A valine on a β-strand lies at the heart of this binding site, offering a nonpolar surface for a helix to rest against. It belongs to the target, a DUF4911 domain-containing protein from Thermanaerosceptrum fracticalcis, which is paired here with a 93-residue helical minibinder. Every structure and every verdict on binding below comes from computation, not from experiment.

Target sequence: MRLSAYHGKNTLSTIRPENREEALVKIKTKPEHINFIIKILETHSHLTIPVQLDPQEGYVGLHTPKDRLQELLIILENIPRPLEIINKINK

Starting binder sequence: SISREDADRLMEKMDREIERARAAGKPRRLVDLISMMRGNFFLIVKYAKDPRANFRRVKAILERRIEREPSLSPEDKEILRGLLRDMERIIMN

Predicted starting complex, target first:
């Protein structure tokens, strides 16, 4: 199986015609916490729908409008599992 | 494997649909849903180790959101369902 590379490049968000200022957030957690964190985030599907980038290494990708980024960060801070925000990709 | 050219074309289509929706004064919910589809598509195609598994989860959530969205006309819902089919074609073959 070919592994998808995490290039870290967010070129598509910078090409957006409206310059809508999307926020792309990558988090890392322990693999055993992935399902719990995903379930929490799925109850907030108006903000984000999580993408499991590499569940074996505990990486999850989140996309949200920039004007909702603060609300997303508060939710992440209140999840009762350790997680690290690795990258906030804004224009 | 996912065609980069096909993925780029769909991303451009979603950008055009966002522009069209804003110019027509459509509900913000329509713009938000297209943007969410675009962002999830980007993450799945560019960064996910298992694009198909991710798309199945995202599709289930989006279909429910589209069906239960009272602010959207049937025409607007069909725009969203069409984009979802385009994503599926590219990711699932």
């Amino acid at each position: 199986m070919r592994l998808s590379a995490y290039h870290g490049k967010n070129t598509l968000s910078t090409i957006r015609p409206e310059n809508r200022e999307e926020a792309l957030v990558k988090i890392k957690t322990k693999p055993e916490h992935i399902n719990f964190i995903i379930k929490i985030l799925e109850t907030h599907s108006h903000l984000t729908i999580p993408v499991q980038l590499d569940p074996q290494e505990g990486y999850v990708g989140l996309h949200t409008p920039k004007d909702r980024l603060q609300e997303l960060l508060i939710i992440l801070e209140n999840i009762p599992r350790p997680l690290e925000i690795i990258n906030k990709i804004n224009k | 494997s996912i065609s980069r050219e096909d993925a780029d074309r769909l991303m451009e289509k979603m950008d055009r649909e966002i522009e069209r929706a804003r110019a027509a004064g459509k509900p913000r919910r329509l713009v938000d849903l297209i943007s969410m589809m675009r962002g999830n598509f980007f993450l799945i195609v560019k960064y996910a180790k298992d694009p198909r598994a991710n798309f199945r989860r995202v599709k289930a959530i989006l279909e429910r959101r589209i069906e239960r969205e009272p602010s959207l006309s049937p025409e607007d819902k069909e725009i969203l369902r069409g984009l979802l089919r385009d994503m599926e074609r590219i990711i699932m073959n």

That valine is V51. In the starting design, the binder surrounds it with N40, L43 and I44 from helix 2 and N54 from helix 3. Nearby, binder M36, V58, I61 and L62 gather around the target's I49, while the loop between these two helices meets target L53 and D54. Each mutant is compared with the baseline, the best design so far, and a substitution is carried forward only if it improves on that design.

## Mutant 1: K49S

K49S, in the binder loop after helix 2, is predicted to be tolerated. The lysine forms a salt bridge with target D54 and a backbone-to-backbone hydrogen bond with target L53. Serine gives up D54 but keeps the backbone bond and adds a hydrogen bond to the L53 main chain. The pose shifts, bringing binder F42 against target I15. Gains may offset losses, and the baseline keeps K49.

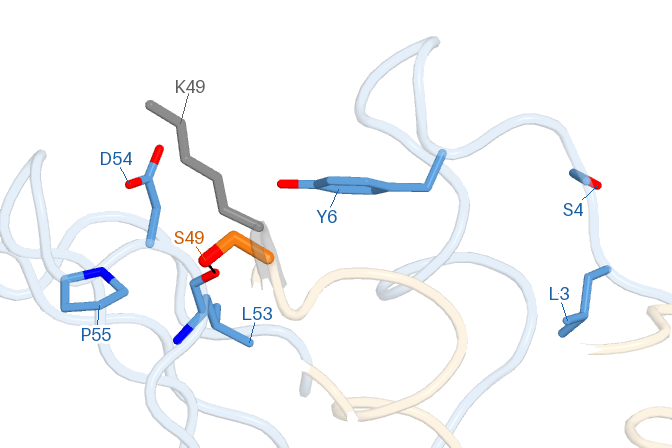
K49S near target L53, D54 and P55, with the old side chain in gray, the new one in orange and target residues in blue. Only one of the repeated predictions is pictured each time, with dashes for its possible hydrogen bonds; only those that persist from model to model count as bonds in the text.

## Mutant 2: I18N

In helix 1, I18N is predicted to be severely damaging. The isoleucine only grazes target E18, yet the mutant cannot be placed on the target with confidence. So slight a contact does not explain the loss. Asparagine is polar and a poor helix former, so it may disturb the binder's own fold. I18 stays.

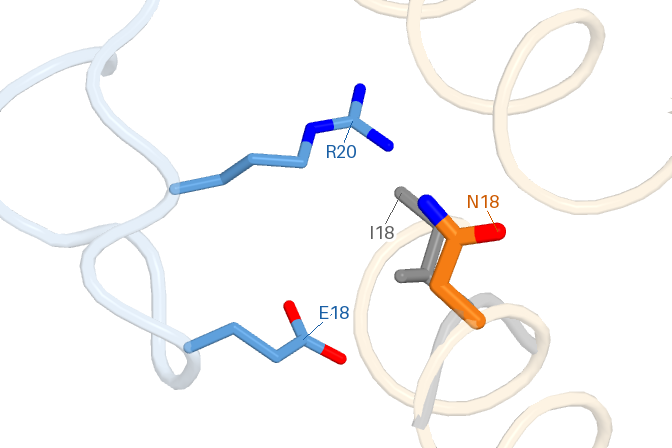
I18N laid onto the earlier design's pose, with target E18 and R20.

## Mutant 3: N40Y

Predicted binding is far weaker with N40Y in helix 2. The asparagine rests against target V51, whereas the tyrosine mutant yields no reliable pose from which to read contacts. A plausible inference is that the aromatic ring is too large for a spot where the helix lies close to the target. The substitution is dropped.

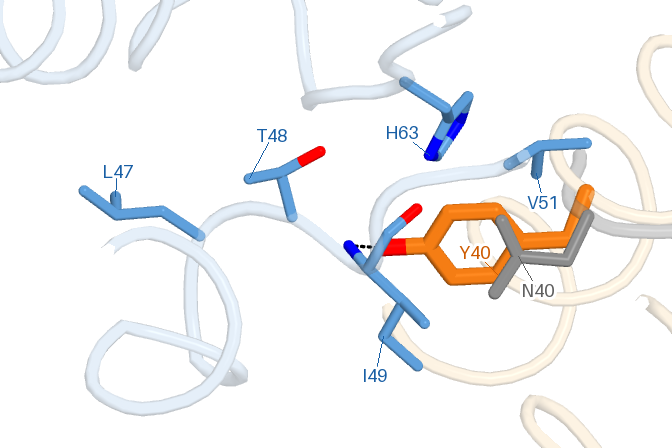
N40Y among target L47, T48, I49, V51 and H63.

## Mutant 4: R29K

R29K, early in helix 2, is predicted to improve binding. Neither arginine nor lysine makes a lasting contact with the target, and both carry a positive charge. The pose shifts, so the benefit may be indirect, but the contacts do not reveal its source. This mutant becomes the baseline.

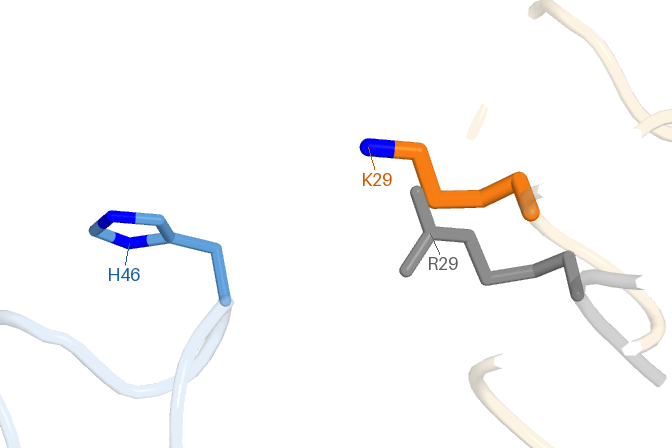
R29K with target H46.

## Mutant 5: I44L

The helix 2 substitution I44L is predicted to impair binding. Both side chains lie against target V51. Elsewhere, binder L43 gains contact with target L53, while binder R57 loses its contact with target Q52. Isoleucine and leucine are equal in size but branch at different carbons, which suggests that shape matters beside V51, beyond simply being hydrophobic. The baseline retains I44.

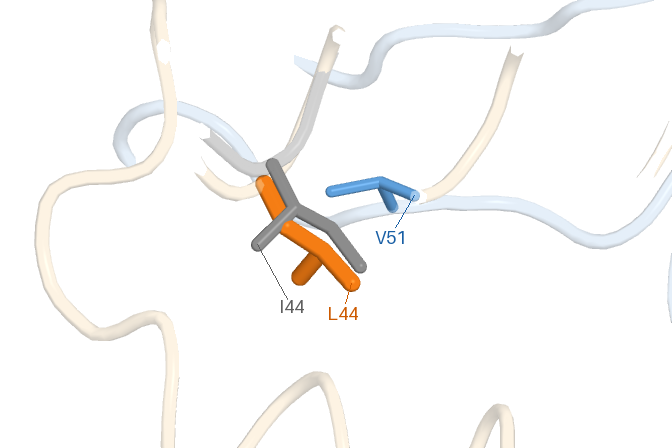
I44L beside target V51.

## Mutant 6: K49N

Back in the loop, K49N leaves predicted binding about the same. Asparagine trades the salt bridge to target D54 for hydrogen bonds to target D54 and K91, and the backbone bond to target L53 survives. As the pose shifts, binder S35 loses a backbone hydrogen bond to target H63, and binder Y47 leaves L53. Lysine, serine and asparagine all keep the main-chain link, which may be why they perform alike. K49 remains.

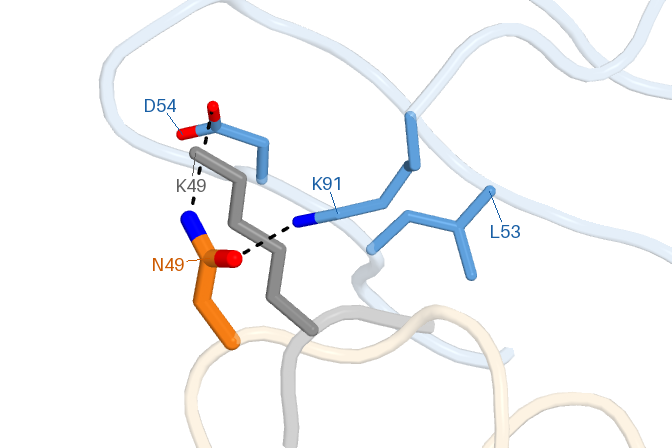
K49N with target L53, D54 and K91.

## Mutant 7: E19D

E19D, in helix 1, is predicted to be harmless. In the starting design this glutamate lies near the like-charged target E18, but in the current baseline it has no consistent partner, and neither does the shorter aspartate. The pose moves and binder Y47 parts from target I89, at no evident cost. The baseline is unchanged.

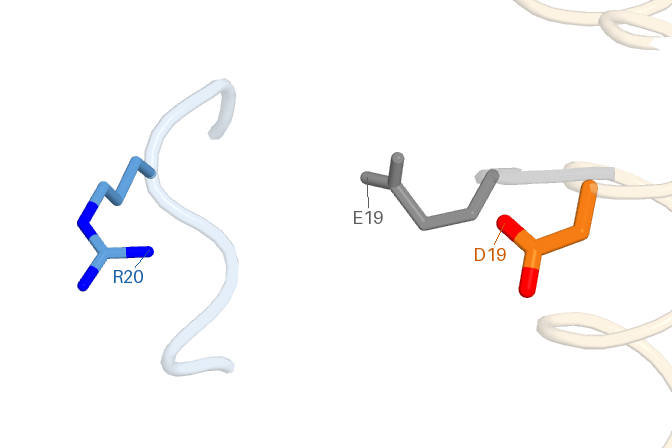
E19D with target R20.

## Mutant 8: R28N

Predicted binding holds steady with R28N, near the start of helix 2. The arginine has mixed surroundings: it forms a salt bridge with target D67 but also sits close to the positive target R68. Neutral asparagine engages neither, so an attraction and a repulsion may disappear together. The bond from binder S35 to target H63 is also lost. R28 is kept.

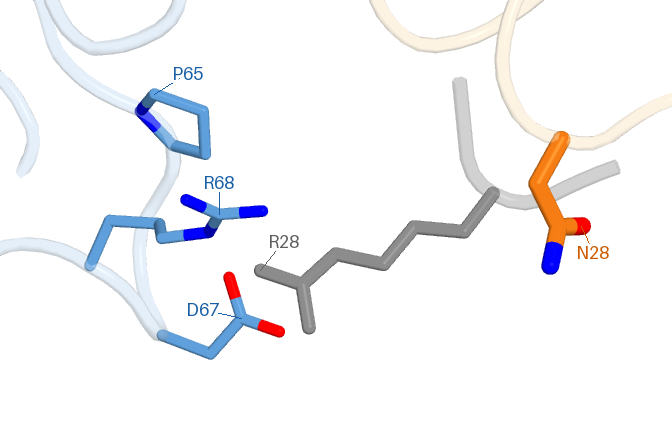
R28N near target P65, D67 and R68.

## Mutant 9: D8E

Lengthening a helix 1 acid through D8E is predicted to be tolerated. The aspartate leans on target T14, while glutamate finds no regular partner, and binder Y47 again loses target I89. Neither contact appears to contribute much. The substitution is not carried forward.

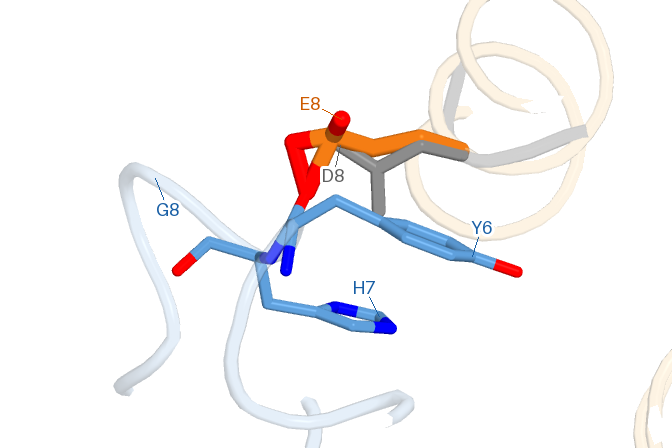
D8E with the old binder laid onto the new pose, showing target Y6, H7 and G8.

## Mutant 10: K46Q

K46Q, late in helix 2, is predicted to be neutral. The lysine has no persistent contact with the target, and glutamine merely brushes target N10. Binder S35 loses its bond to target H63. A charge without a partner probably adds little across the interface, which would explain why removing it costs so little. The baseline keeps K46.

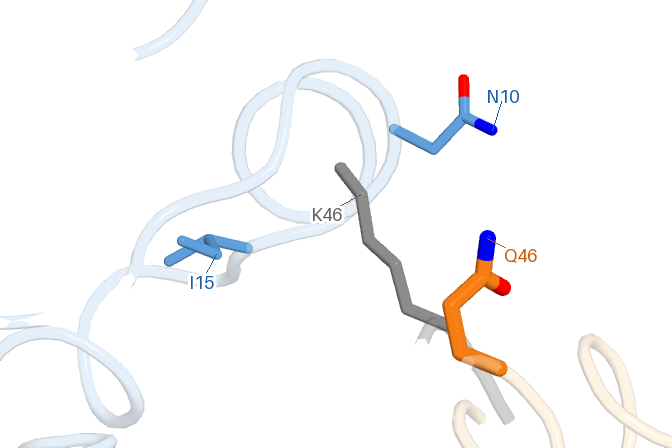
K46Q with target N10 and I15.

## Mutant 11: R4K

With R4K in helix 1, predicted binding is essentially unchanged. Arginine lies against target T14 and hydrogen-bonds to it, and lysine does neither. The pose shifts, separating binder S35 from target H63 and binder Y47 from target I89. Together with D8E, this suggests that individual contacts to T14 are dispensable. R4 stays.

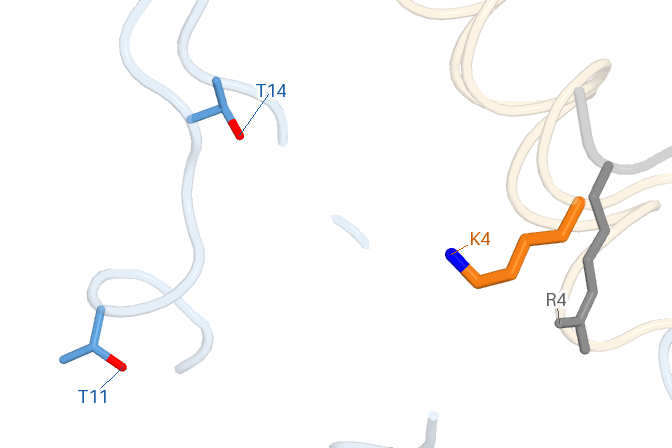
R4K near target T11 and T14.

## Mutant 12: Y47L

Y47L, at the end of helix 2, is predicted to be advantageous. Tyrosine presses against target L53 and I89, whereas leucine only skims L53, and the bond from binder S35 to target H63 disappears as well. These losses do not account for a gain. Perhaps the smaller, helix-favoring leucine is easier to accommodate here. L47 joins K29 in the baseline.

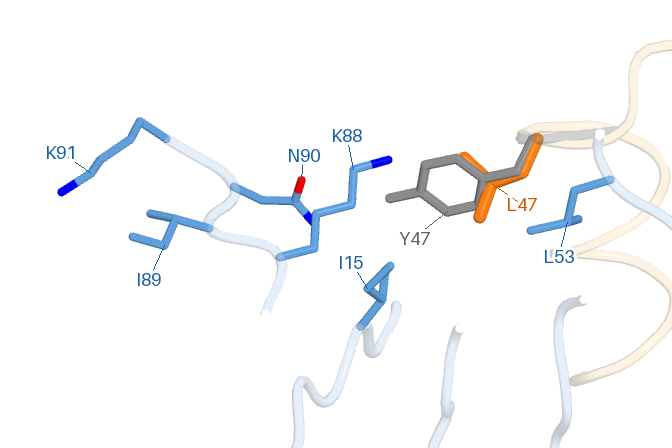
Y47L with target I15, L53, I89 and K91.

## Mutant 13: G39A

Predicted binding is stronger with G39A, in the middle of helix 2. Glycine scarcely reaches target H63, but alanine's methyl group meets both H63 and target E22. The pose adjusts so that binder M36 and N40 also settle against H63, with N40 forming a hydrogen bond to it. The gain probably reflects this closer fit around the histidine, and alanine may also steady the helix, since glycine is unusually flexible. A39 is carried forward.

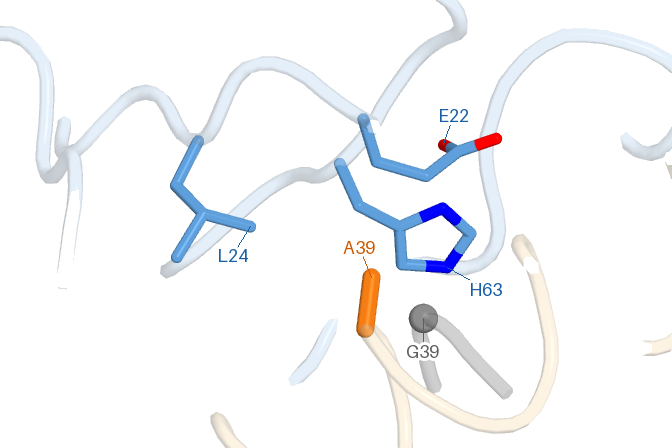
G39A facing target E22, L24 and H63.

## Mutant 14: E19A

E19A, in helix 1, is predicted to be harmless. In this baseline the glutamate makes only glancing contact with target I15, and alanine has no regular contact. Removing the charge and most of the side chain thus appears to take little from the interface. The baseline stays as it is.

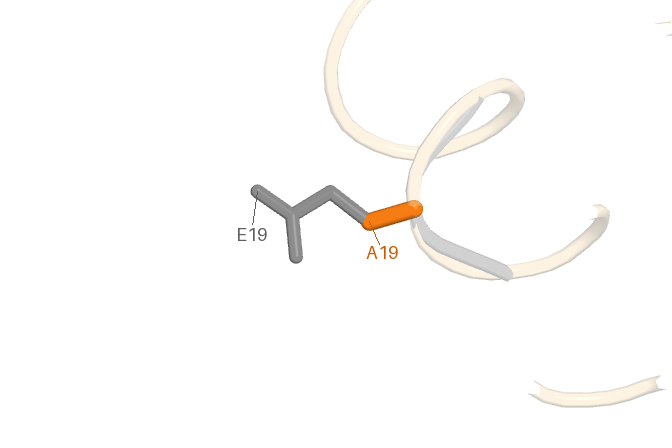
E19A with the old binder laid onto the new pose and no target residue close enough to draw.

## Mutant 15: E19N

At the same position, E19N makes no appreciable difference to predicted binding. Asparagine likewise gives up the faint contact with target I15 and finds no replacement. Acidic, small nonpolar and neutral polar residues have each matched glutamate, as expected for a position on the fringe of the interface. E19 is retained.

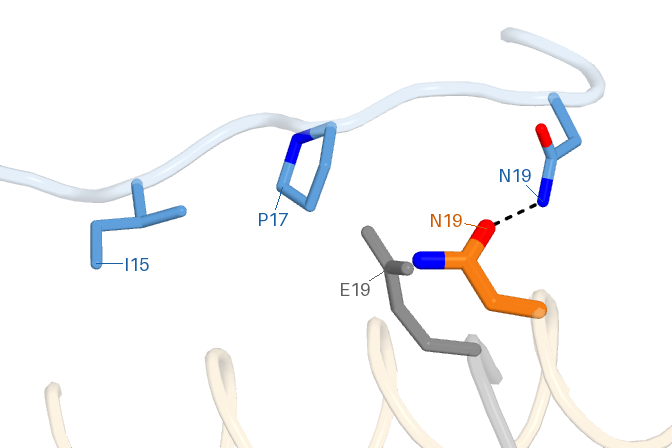
E19N with target I15, P17 and N19.

## Mutant 16: N54W

N54W, in helix 3, is predicted to be very harmful. Asparagine fits against target V51 and Q52 and hydrogen-bonds to the Q52 backbone. With tryptophan, no trustworthy arrangement of the complex emerges. A small amide is well suited to pairing with a strand's exposed main chain, and the bulky indole probably both breaks that bond and crowds the strand. The baseline keeps N54.

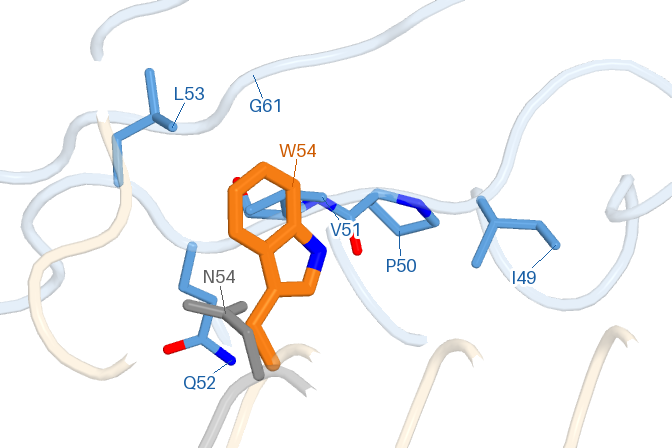
N54W laid onto the earlier design's pose, with target P50, V51, Q52 and L53.

## Mutant 17: A39Y

In helix 2, A39Y is predicted to be tolerated. Tyrosine keeps alanine's contacts with target E22 and H63 and extends to target R16 and L24. In exchange, binder M36 and N40 lose their hold on H63, including the hydrogen bond, and N40 rests on target V51 instead. These changes may cancel out. There seems to be room for a ring here, so alanine's advantage over glycine is unlikely to depend on being small. A39 remains.

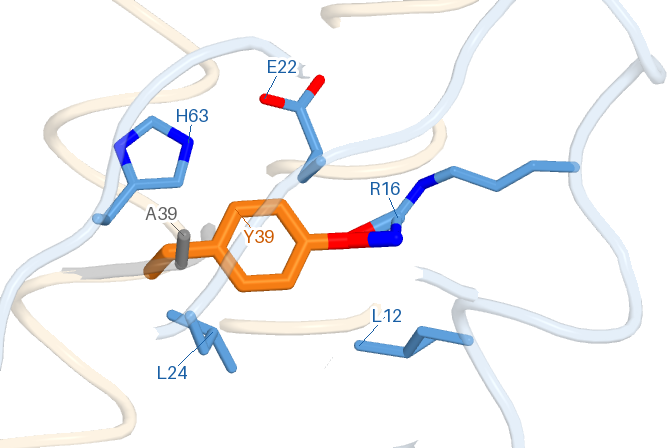
A39Y among target L12, R16, E22, L24 and H63.

## Mutant 18: L47V

Predicted binding is about level after L47V, at the end of helix 2. Valine sits more firmly against target L53 than leucine does, without a clear benefit. As with Y47L, the extent of contact at this position does not track the outcome, and a modest aliphatic side chain appears to suffice. L47 is kept.

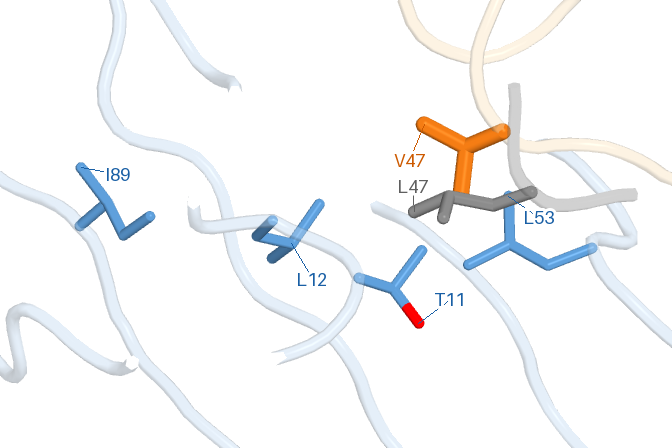
L47V with target T11, L12, L53 and I89.

## The resulting design and what the target favors

The best design overall is mutant 13, which carries R29K, G39A and Y47L. Its predicted binding is far stronger than that of the starting design, and its interface is modelled with confidence.

Final binder sequence: SISREDADRLMEKMDREIERARAAGKPRKLVDLISMMRANFFLIVKLAKDPRANFRRVKAILERRIEREPSLSPEDKEILRGLLRDMERIIMN

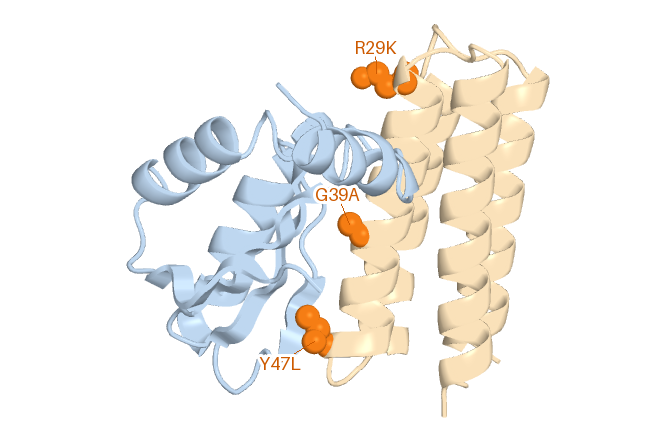
The whole final complex, with the target in pale blue, the binder in pale orange and the side chains that differ from the start as orange spheres.

The predictions favor a binder that lays a nonpolar face of helices 2 and 3 over the target's strands and the loop bearing I49. Binder L43 is central, reaching target L24, V51, G61, L62 and H63, while binder F42 covers L24 and binder M36, V58, I61 and L62 enclose I49. These positions are never substituted, so their importance is inferred from the structure alone. Against target V51, binder position 44 does better with isoleucine than with leucine.

Compact polar groups tie this face to the target's main chain. Binder N40 hydrogen-bonds to the I49 backbone and to H63, binder N54 to the Q52 backbone, and, with a longer reach, binder R65 to the S45 backbone. Binder position 49 pairs its own backbone with target L53 and accepts lysine, serine or asparagine, so its salt bridge appears optional.

Elsewhere on the binder, the predictions favor a side chain at 39 that reaches target E22 and H63, with alanine sufficient and tyrosine comparable. They prefer leucine or valine to tyrosine at 47 and, for unclear reasons, lysine to arginine at 29. The substitutions tried at 4, 8, 19, 28 and 46 make little difference. What the predictions most strongly disfavor is a large aromatic in place of binder N40 or N54, or asparagine in place of the hydrophobic I18.